# Mutating a minibinder against a Flavobacterium DUF2383 protein

The target is a DUF2383 domain-containing protein from Flavobacterium, or possibly one domain of it.

Target sequence: MNIKKSVDVLNNLIASHKDRVIAYQNAKKGFNENDLVQLFNEFEKTSNLFNEDLIFELNKINGATKENTKNHNFIDKIWGNLKMNILIKDKEEILNRLEYSEFEILKVYKNSLTNNTDFIPKKLNQILQQQQILLTNQHDKIKDLGDSMIAKSSMSF

Starting binder: MLSPKEAIDSFLSQASRLMRAARAGDPDALARLARLMDELGREHPQFRPFLDRYGAKVKKRFARR

A model of the two together, with the target as the first chain:
């Protein structure tokens, strides 16, 4: 195990999930459909649960959680872009922005698993692979919602 | 040249405005969006998979049938 690389991987993912929680907490404000709000609540809870597992693994190797400038900048950009679409309740553009955010966190998992396979503990690698599977499923749900919203708009009278 | 994060954030903001303009009937909005997509993909190739998906959504949204 490379402790420094393991700490960096864990902190990067923990920060990404904090951003994801904020994204879905705010995205709900653009929707009044109960099933969509519940789905976004599920995704927020998923990120909080995944972070509990990641923080537990970080503590096992005596690593410290970081409040870093990279995560602050990402939150600011999500906030500015997503905030406008939420304020005007542009559901199509809210879903388009959420799809980018889901693409971005999946890219973080892919890079972490590809670049660090030999440097992180086997158990951490397994946890990340399991989390990636569920996140891919949730990404696909956002993609399908966006496609469905577009299809309904194209059929509008 | 903007950093990758600055470039994608700027693109997403402008793209949202152009998508709304296109839905409202602005005849130039889709051409301007296509130019922004081409610029982002050329200057920051890591976004091309996203842009391919985004472009497919734009084409589907504004299909002429």
């Amino acid at each position: 195990m490379n402790i420094k690389k393991s700490v960096d991987v864990l902190n990067n993912l923990i920060a990404s999930h904090k951003d994801r929680v904020i994204a879905y907490q705010n995205a709900k404000k653009g929707f009044n459909e109960n099933d969509l709000v519940q789905l976004f609540n599920e995704f927020e809870k998923t990120s909080n649960l995944f972070n509990e597992d990641l923080i537990f693994e970080l503590n096992k190797i005596n690593g410290a959680t970081k409040e870093n400038t990279k995560n602050h900048n990402f939150i600011d950009k999500i906030w500015g872009n997503l905030k406008m679409n939420i304020l005007i309740k542009d559901k199509e553009e809210i879903l388009n922005r959420l799809e980018y955010s889901e693409f971005e966190i999946l890219k973080v998992y892919k890079n972490s698993l590809t670049n660090n396979t030999d440097f992180i503990p086997k158990k951490l690698n397994q946890i990340l692979q399991q989390q990636q599977i569920l996140l891919t499923n949730q990404h696909d749900k956002i993609k399908d919602l966006g496609d469905s919203m577009i299809a309904k708009s194209s059929m509008s009278f | 040249m903007l950093s990758p994060k600055e470039a994608i954030d700027s693109f997403l903001s402008q793209a949202s405005r152009l998508m709304r303009a296109a839905r409202a009937g602005d005849p130039d909005a889709l051409a301007r969006l296509a130019r922004l997509m081409d610029e982002l993909g050329r200057e920051h190739p890591q976004f091309r998979p996203f842009l391919d998906r985004y472009g497919a959504k734009v084409k589907k949204r504004f299909a002429r049938r």

All structures and outcomes here come from computer models, and none has been checked in the lab.

## R20I and R61E

With R20I and R61E, the candidate is expected to be a much weaker binder than the starting design, which remains the baseline. The binder's R20, on helix 1, forms a salt bridge with target D90 and a hydrogen bond with target N85. Its R61, on helix 3, pairs with target E92.

Isoleucine only grazes the target, and glutamate finds no lasting partner. The binder repositions, and the likely problem is that two acidic target residues lose their arginine pairings at once.

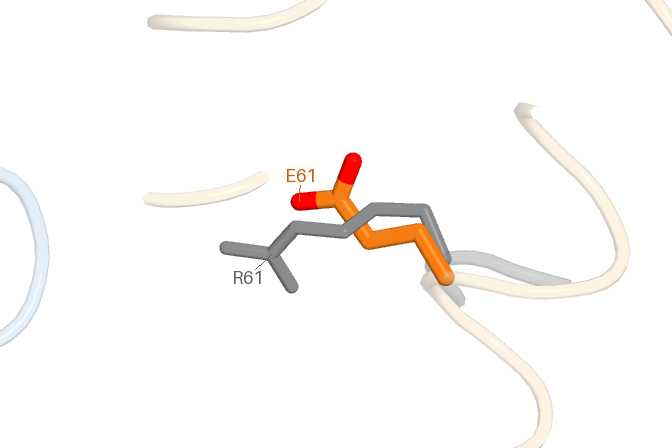
R61E with the old binder laid onto the new pose, the old side chain gray and the new one orange; target residues, blue in close-ups, are too distant to appear here. The close-ups each come from a single predicted structure, whose polar contacts are dashed; a bond that most other predictions lack is treated as absent in the text.

## R23L and K60E

Combining R23L with K60E comes out behind in the prediction, so neither is kept. Binder R23 bridges target D90 and E92, whereas leucine rests against target I150. Binder K60 contacts target I150 and S154, and glutamate holds neither. In the altered pose, binder R61 also loses its salt bridge to target E92. A new hydrophobic contact seems a poor trade for these interactions.

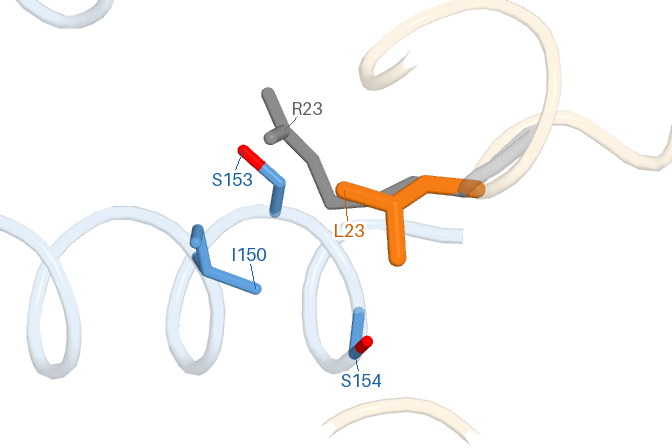
R23L with target I150, S153 and S154, the old binder overlaid on the new pose.

## L12P and R20L

The predicted effect of L12P with R20L is strongly negative. In the baseline, binder L12 lies against target R97 and Y100, and binder R20 pairs with target D90. The candidate cannot be placed reliably, so its contacts are unknown. Proline probably disrupts helix 1, and leucine cannot form a salt bridge, so either mutation could contribute.

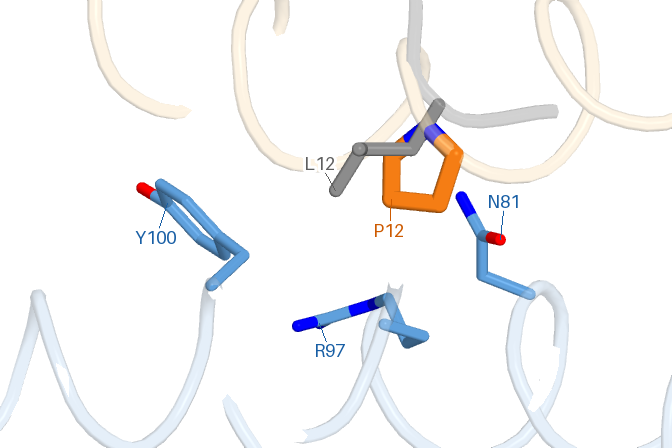
L12P laid onto the baseline pose, with target N81, R97 and Y100.

## L12V and R61Y

L12V plus R61Y also comes out far behind in the prediction. No trustworthy binding position emerges, leaving only the old contacts to reason from. Valine is shorter than leucine and less comfortable in a helix, so it may fit poorly against target R97 and Y100. Tyrosine lacks the charge that pairs binder R61 with target E92.

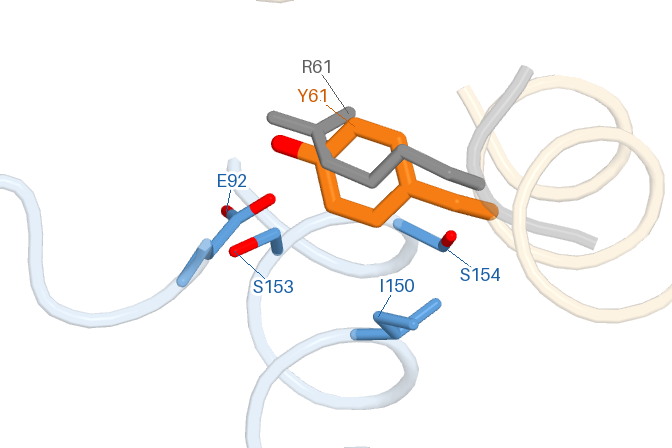
R61Y placed on the baseline pose, with target E92, I150, S153 and S154.

## D9E and L12V

Pairing D9E with L12V is expected to give a much weaker binder. The baseline's D9 touches target K77, but the new arrangement is too uncertain to say what glutamate does. D9E preserves the charge and adds just one methylene group, so suspicion falls on the loss of binder L12, common to all three candidates with unreliable poses. None of them isolates it, though.

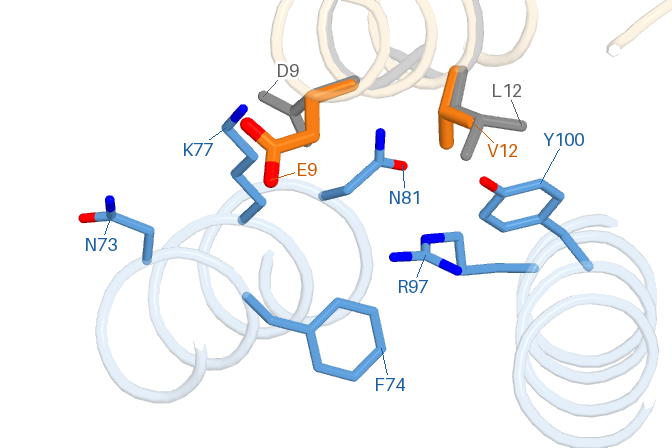
L12V and D9E on the baseline pose, with target N73, F74, K77, N81, R97 and Y100.

## M19N and R61Y

M19N with R61Y comes out about level in the prediction, and the baseline stays. Binder M19 leans on target E93, while asparagine hydrogen-bonds to target E92. Tyrosine gives up binder R61's salt bridge and lies against target D147, I150 and A151 as the binder resettles.

The gains and losses apparently balance. Since R61Y is tolerated here, L12V looks the likelier cause of the drop when those two are combined.

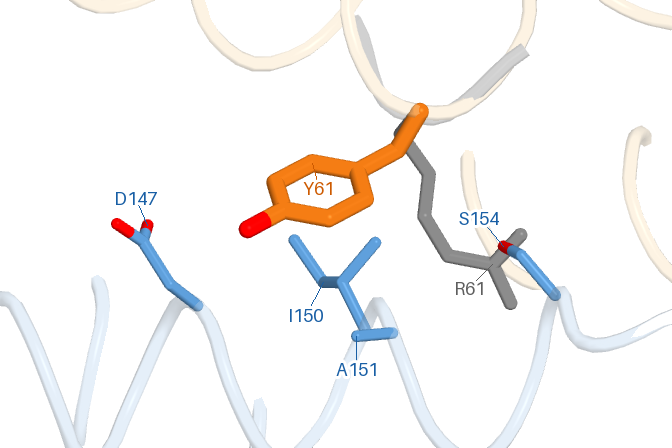
R61Y with target D147, I150, A151 and S154, the old binder overlaid on the new pose.

## I8M and F47E

With I8M and F47E, the candidate is expected to be a stronger binder and becomes the baseline. Binder I8 and F47 both sit against target Y100. Methionine keeps that contact, while glutamate hydrogen-bonds to the tyrosine and forms a salt bridge with target K107, despite lying near the negative charge of target E104.

Elsewhere, binder P49 meets target F103, and binder R20 loses its bridge to target D90. A polar group may suit this edge of the aromatic patch, but methionine could share the credit.

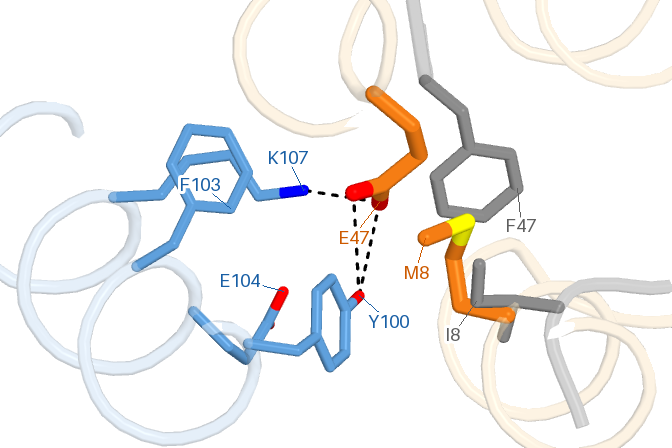
F47E and I8M with target Y100, F103, E104 and K107.

## G55A

G55A alone has a positive predicted effect and is carried forward. Neither residue makes a lasting contact with the target. Alanine favors a helix much more than glycine does, so it may steady helix 3 or adjust how the binder's helices fit together.

The binder does move. Its D9 gains a backbone hydrogen bond with target R97, its L12 reaches target N96, and its R20 recovers the bridge to target D90. Some contacts go, including that between binder M19 and target E93.

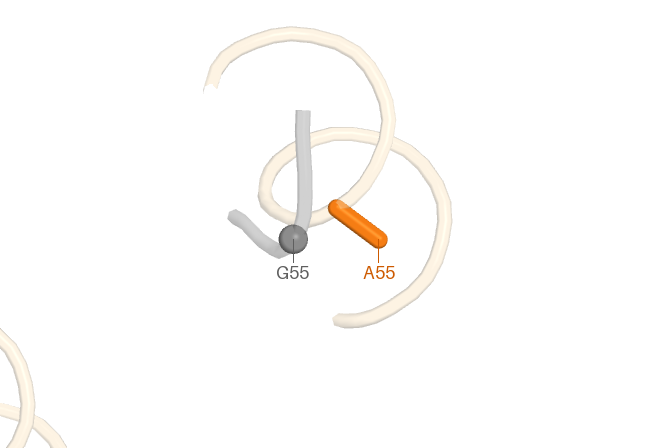
G55A, with no target residue near enough to draw.

## P4A and K5Q

Adding P4A and K5Q comes out ahead in the prediction, and both join the baseline. Binder position 4 has no stable target contact before or after. Binder K5, which by now pairs with target E104, becomes a glutamine resting against target K77, and binder S16 gains contact with target E92.

The lysine's salt bridge is evidently dispensable. A neutral side chain may sit more easily beside target K77, or alanine may alter the start of helix 1, and this pair cannot separate those explanations.

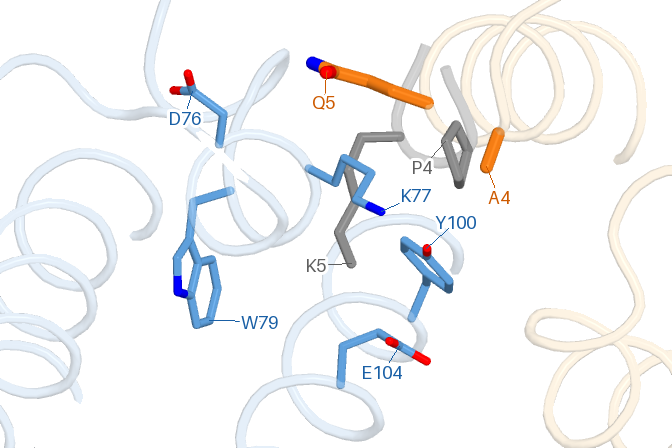
K5Q and P4A with target D76, K77, W79, Y100 and E104.

## Q14E

The Q14E candidate is expected to be a weaker binder and is dropped. Neither side chain engages the target, so the contacts do not explain the result. One possibility is that extra negative charge is unwelcome near a site rich in acidic residues.

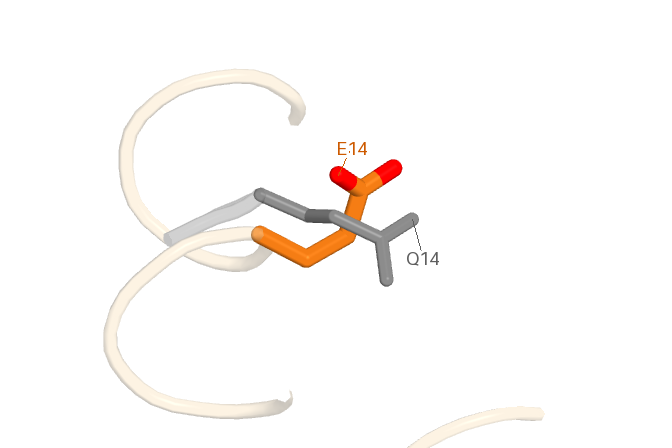
Q14E, with no target residue within drawing range.

## S3T and Q46S

Together, S3T and Q46S have a negative predicted effect. Binder position 3, in a loop, stays off the interface. Binder Q46 only brushes target K107, whereas serine hydrogen-bonds to it, and binder E47 regains a bridge to that lysine which the current baseline lacks.

However, the binder shifts, taking its R53 away from target F103 and H139 and its S16 away from target E92. Those losses may outweigh the new polar bonds.

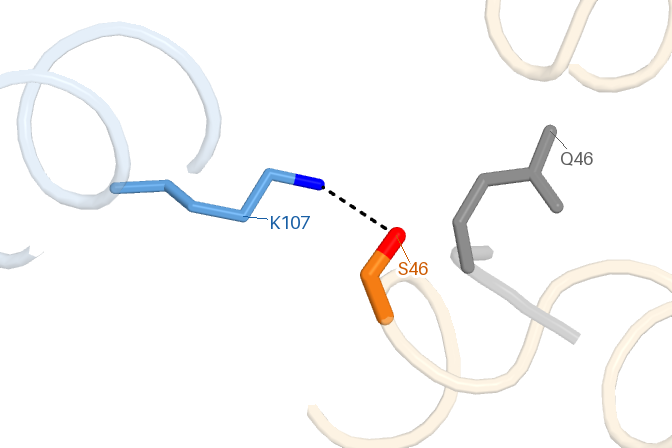
Q46S beside target K107.

## M8F and M19E

M8F with M19E falls far behind in the prediction. Phenylalanine keeps binder M8's contact with target Y100. Binder M19, which now rests on target I150, becomes a glutamate close to target E92, and binder R61 loses its hydrogen bond to the backbone of target I150.

Repulsion between the glutamates is the most plausible cause, and it fits the earlier tolerance of neutral asparagine at binder position 19. A cost from the bulkier phenylalanine cannot be excluded.

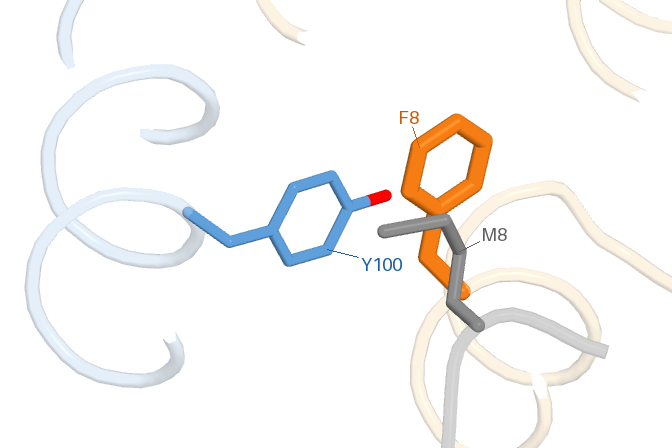
M8F beside target Y100.

## Q46S

On its own, Q46S is expected to give a weaker binder. Glutamine's slight contact with target K107 is replaced by equally slight contacts with target F103 and K107. As with the double mutation, binder E47 gains its salt bridge, while binder R53 leaves target F103 and H139 and binder S16 leaves target E92. Q46S is therefore enough to cause this rearrangement, which may explain why a peripheral residue matters.

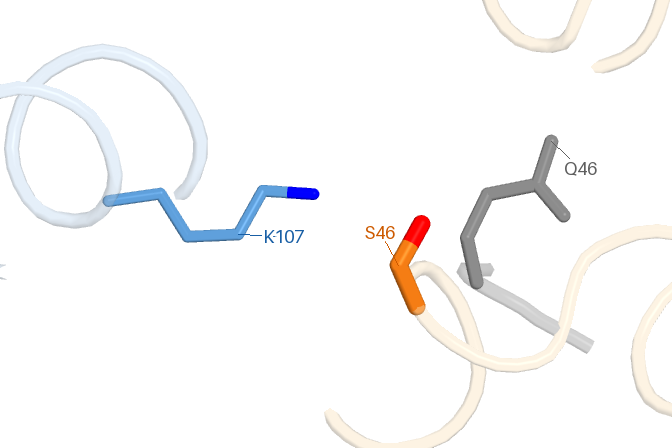
The single mutation Q46S with target K107.

## S3T

S3T alone leaves the prediction essentially unchanged and is not adopted. Neither serine nor threonine holds on to the target from this loop. That points to Q46S as the source of the loss when the two are combined.

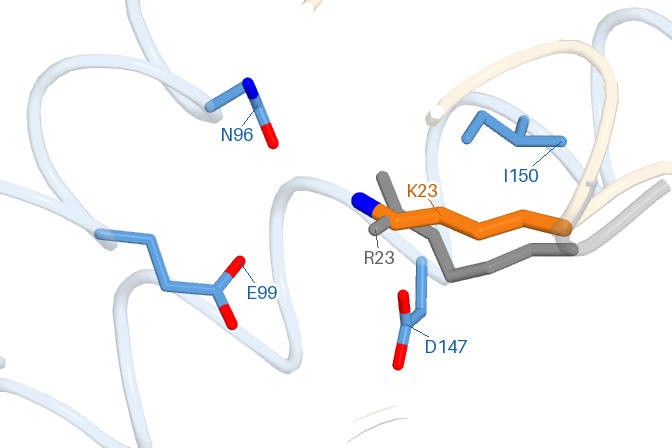
S3T, with no target residue close enough to show.

## M8K and R23K

The predicted effect of M8K with R23K is strongly negative. Lysine at binder position 8 abandons target Y100 and only skims target K77. At binder position 23, lysine pairs with target D147 in place of target E92. The binder moves, and its L12 comes away from target N96 and Y100.

Isoleucine, methionine and phenylalanine at position 8 all reach the target's tyrosine, suggesting that a charged side chain suits this spot poorly. R23K may contribute too, since keeping the charge does not keep the partner.

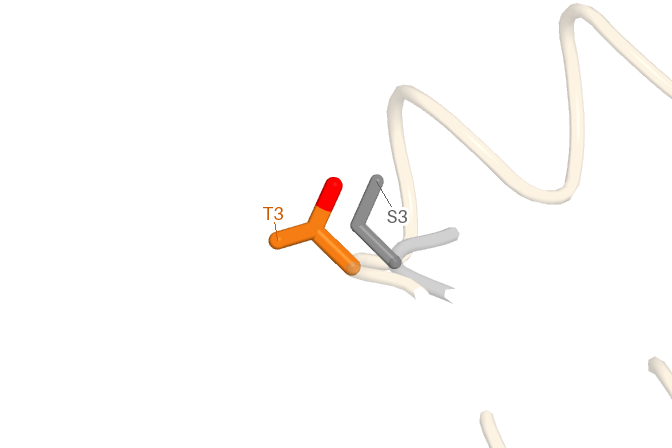
R23K with target N96, E99, D147 and I150, the old binder overlaid on the new pose.

## L12A and S13T

L12A with S13T is expected to produce a much weaker binder, so the baseline stands. Binder L12 nestles against target N96, R97 and Y100, and alanine retains only the arginine. Binder position 13 makes marginal contact as either serine or threonine.

New salt bridges form in the changed pose, but binder D9 and S16 lose hydrogen bonds to target R97 and D90, respectively. As with valine, a smaller side chain probably cannot fill leucine's place.

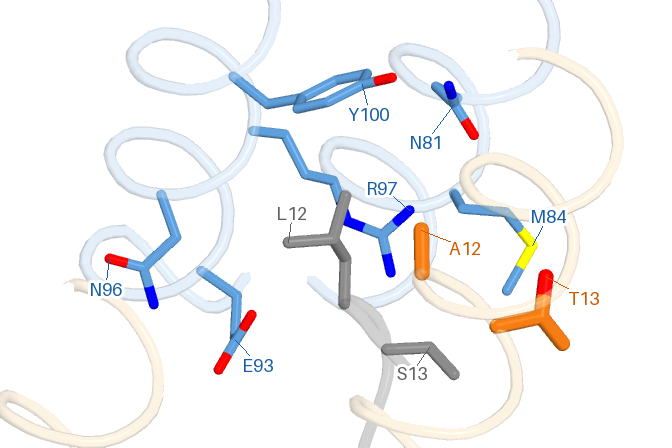
L12A and S13T with target N81, M84, E93, N96, R97 and Y100.

## The final design

The best design carries P4A, K5Q, I8M, F47E and G55A. It comes out far ahead of the start in the prediction, and its interface is modelled with confidence.

Final binder: MLSAQEAMDSFLSQASRLMRAARAGDPDALARLARLMDELGREHPQERPFLDRYAAKVKKRFARR

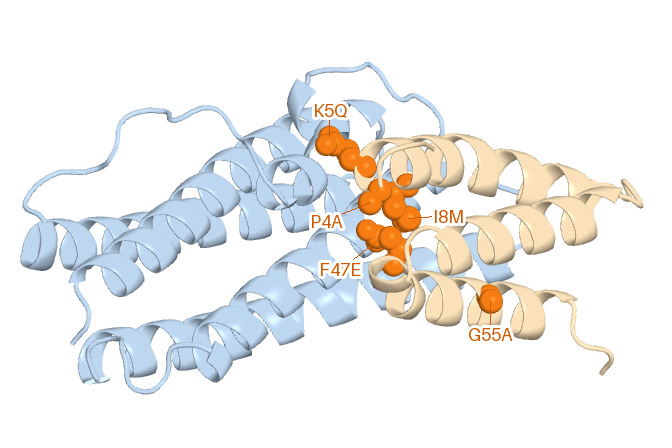
The final complex, with the target pale blue, the binder pale orange and the side chains that differ from the start as orange spheres.

## What this target wants from a binder

The predictions favor hydrophobic side chains over target Y100 and F103, supplied by binder M8, L12, P49 and F50. Leucine at position 12 looks especially important: every candidate replacing it falls far behind, although each carries a second mutation. At the edge of this patch, binder E47 offers a hydrogen bond to target Y100.

They also favor positive charge facing the target's acids. Binder R20 pairs with target D90, binder R23 with target E92, and binder K57 with target E99 and D147. The binder's M19, Y54, K57 and R61 gather around target I150, while its R53 lies against target F103 and H139. Away from direct contact, alanine is preferred to glycine at binder position 55, and the binder's A4 and Q5 are favored as a pair.

On the binder, the predictions argue against Q14E and Q46S, each tested alone. With the weaker evidence of paired mutations, they also discourage proline or a smaller residue at 12, lysine at 8, glutamate at 19, and removing the arginines at 20 and 23.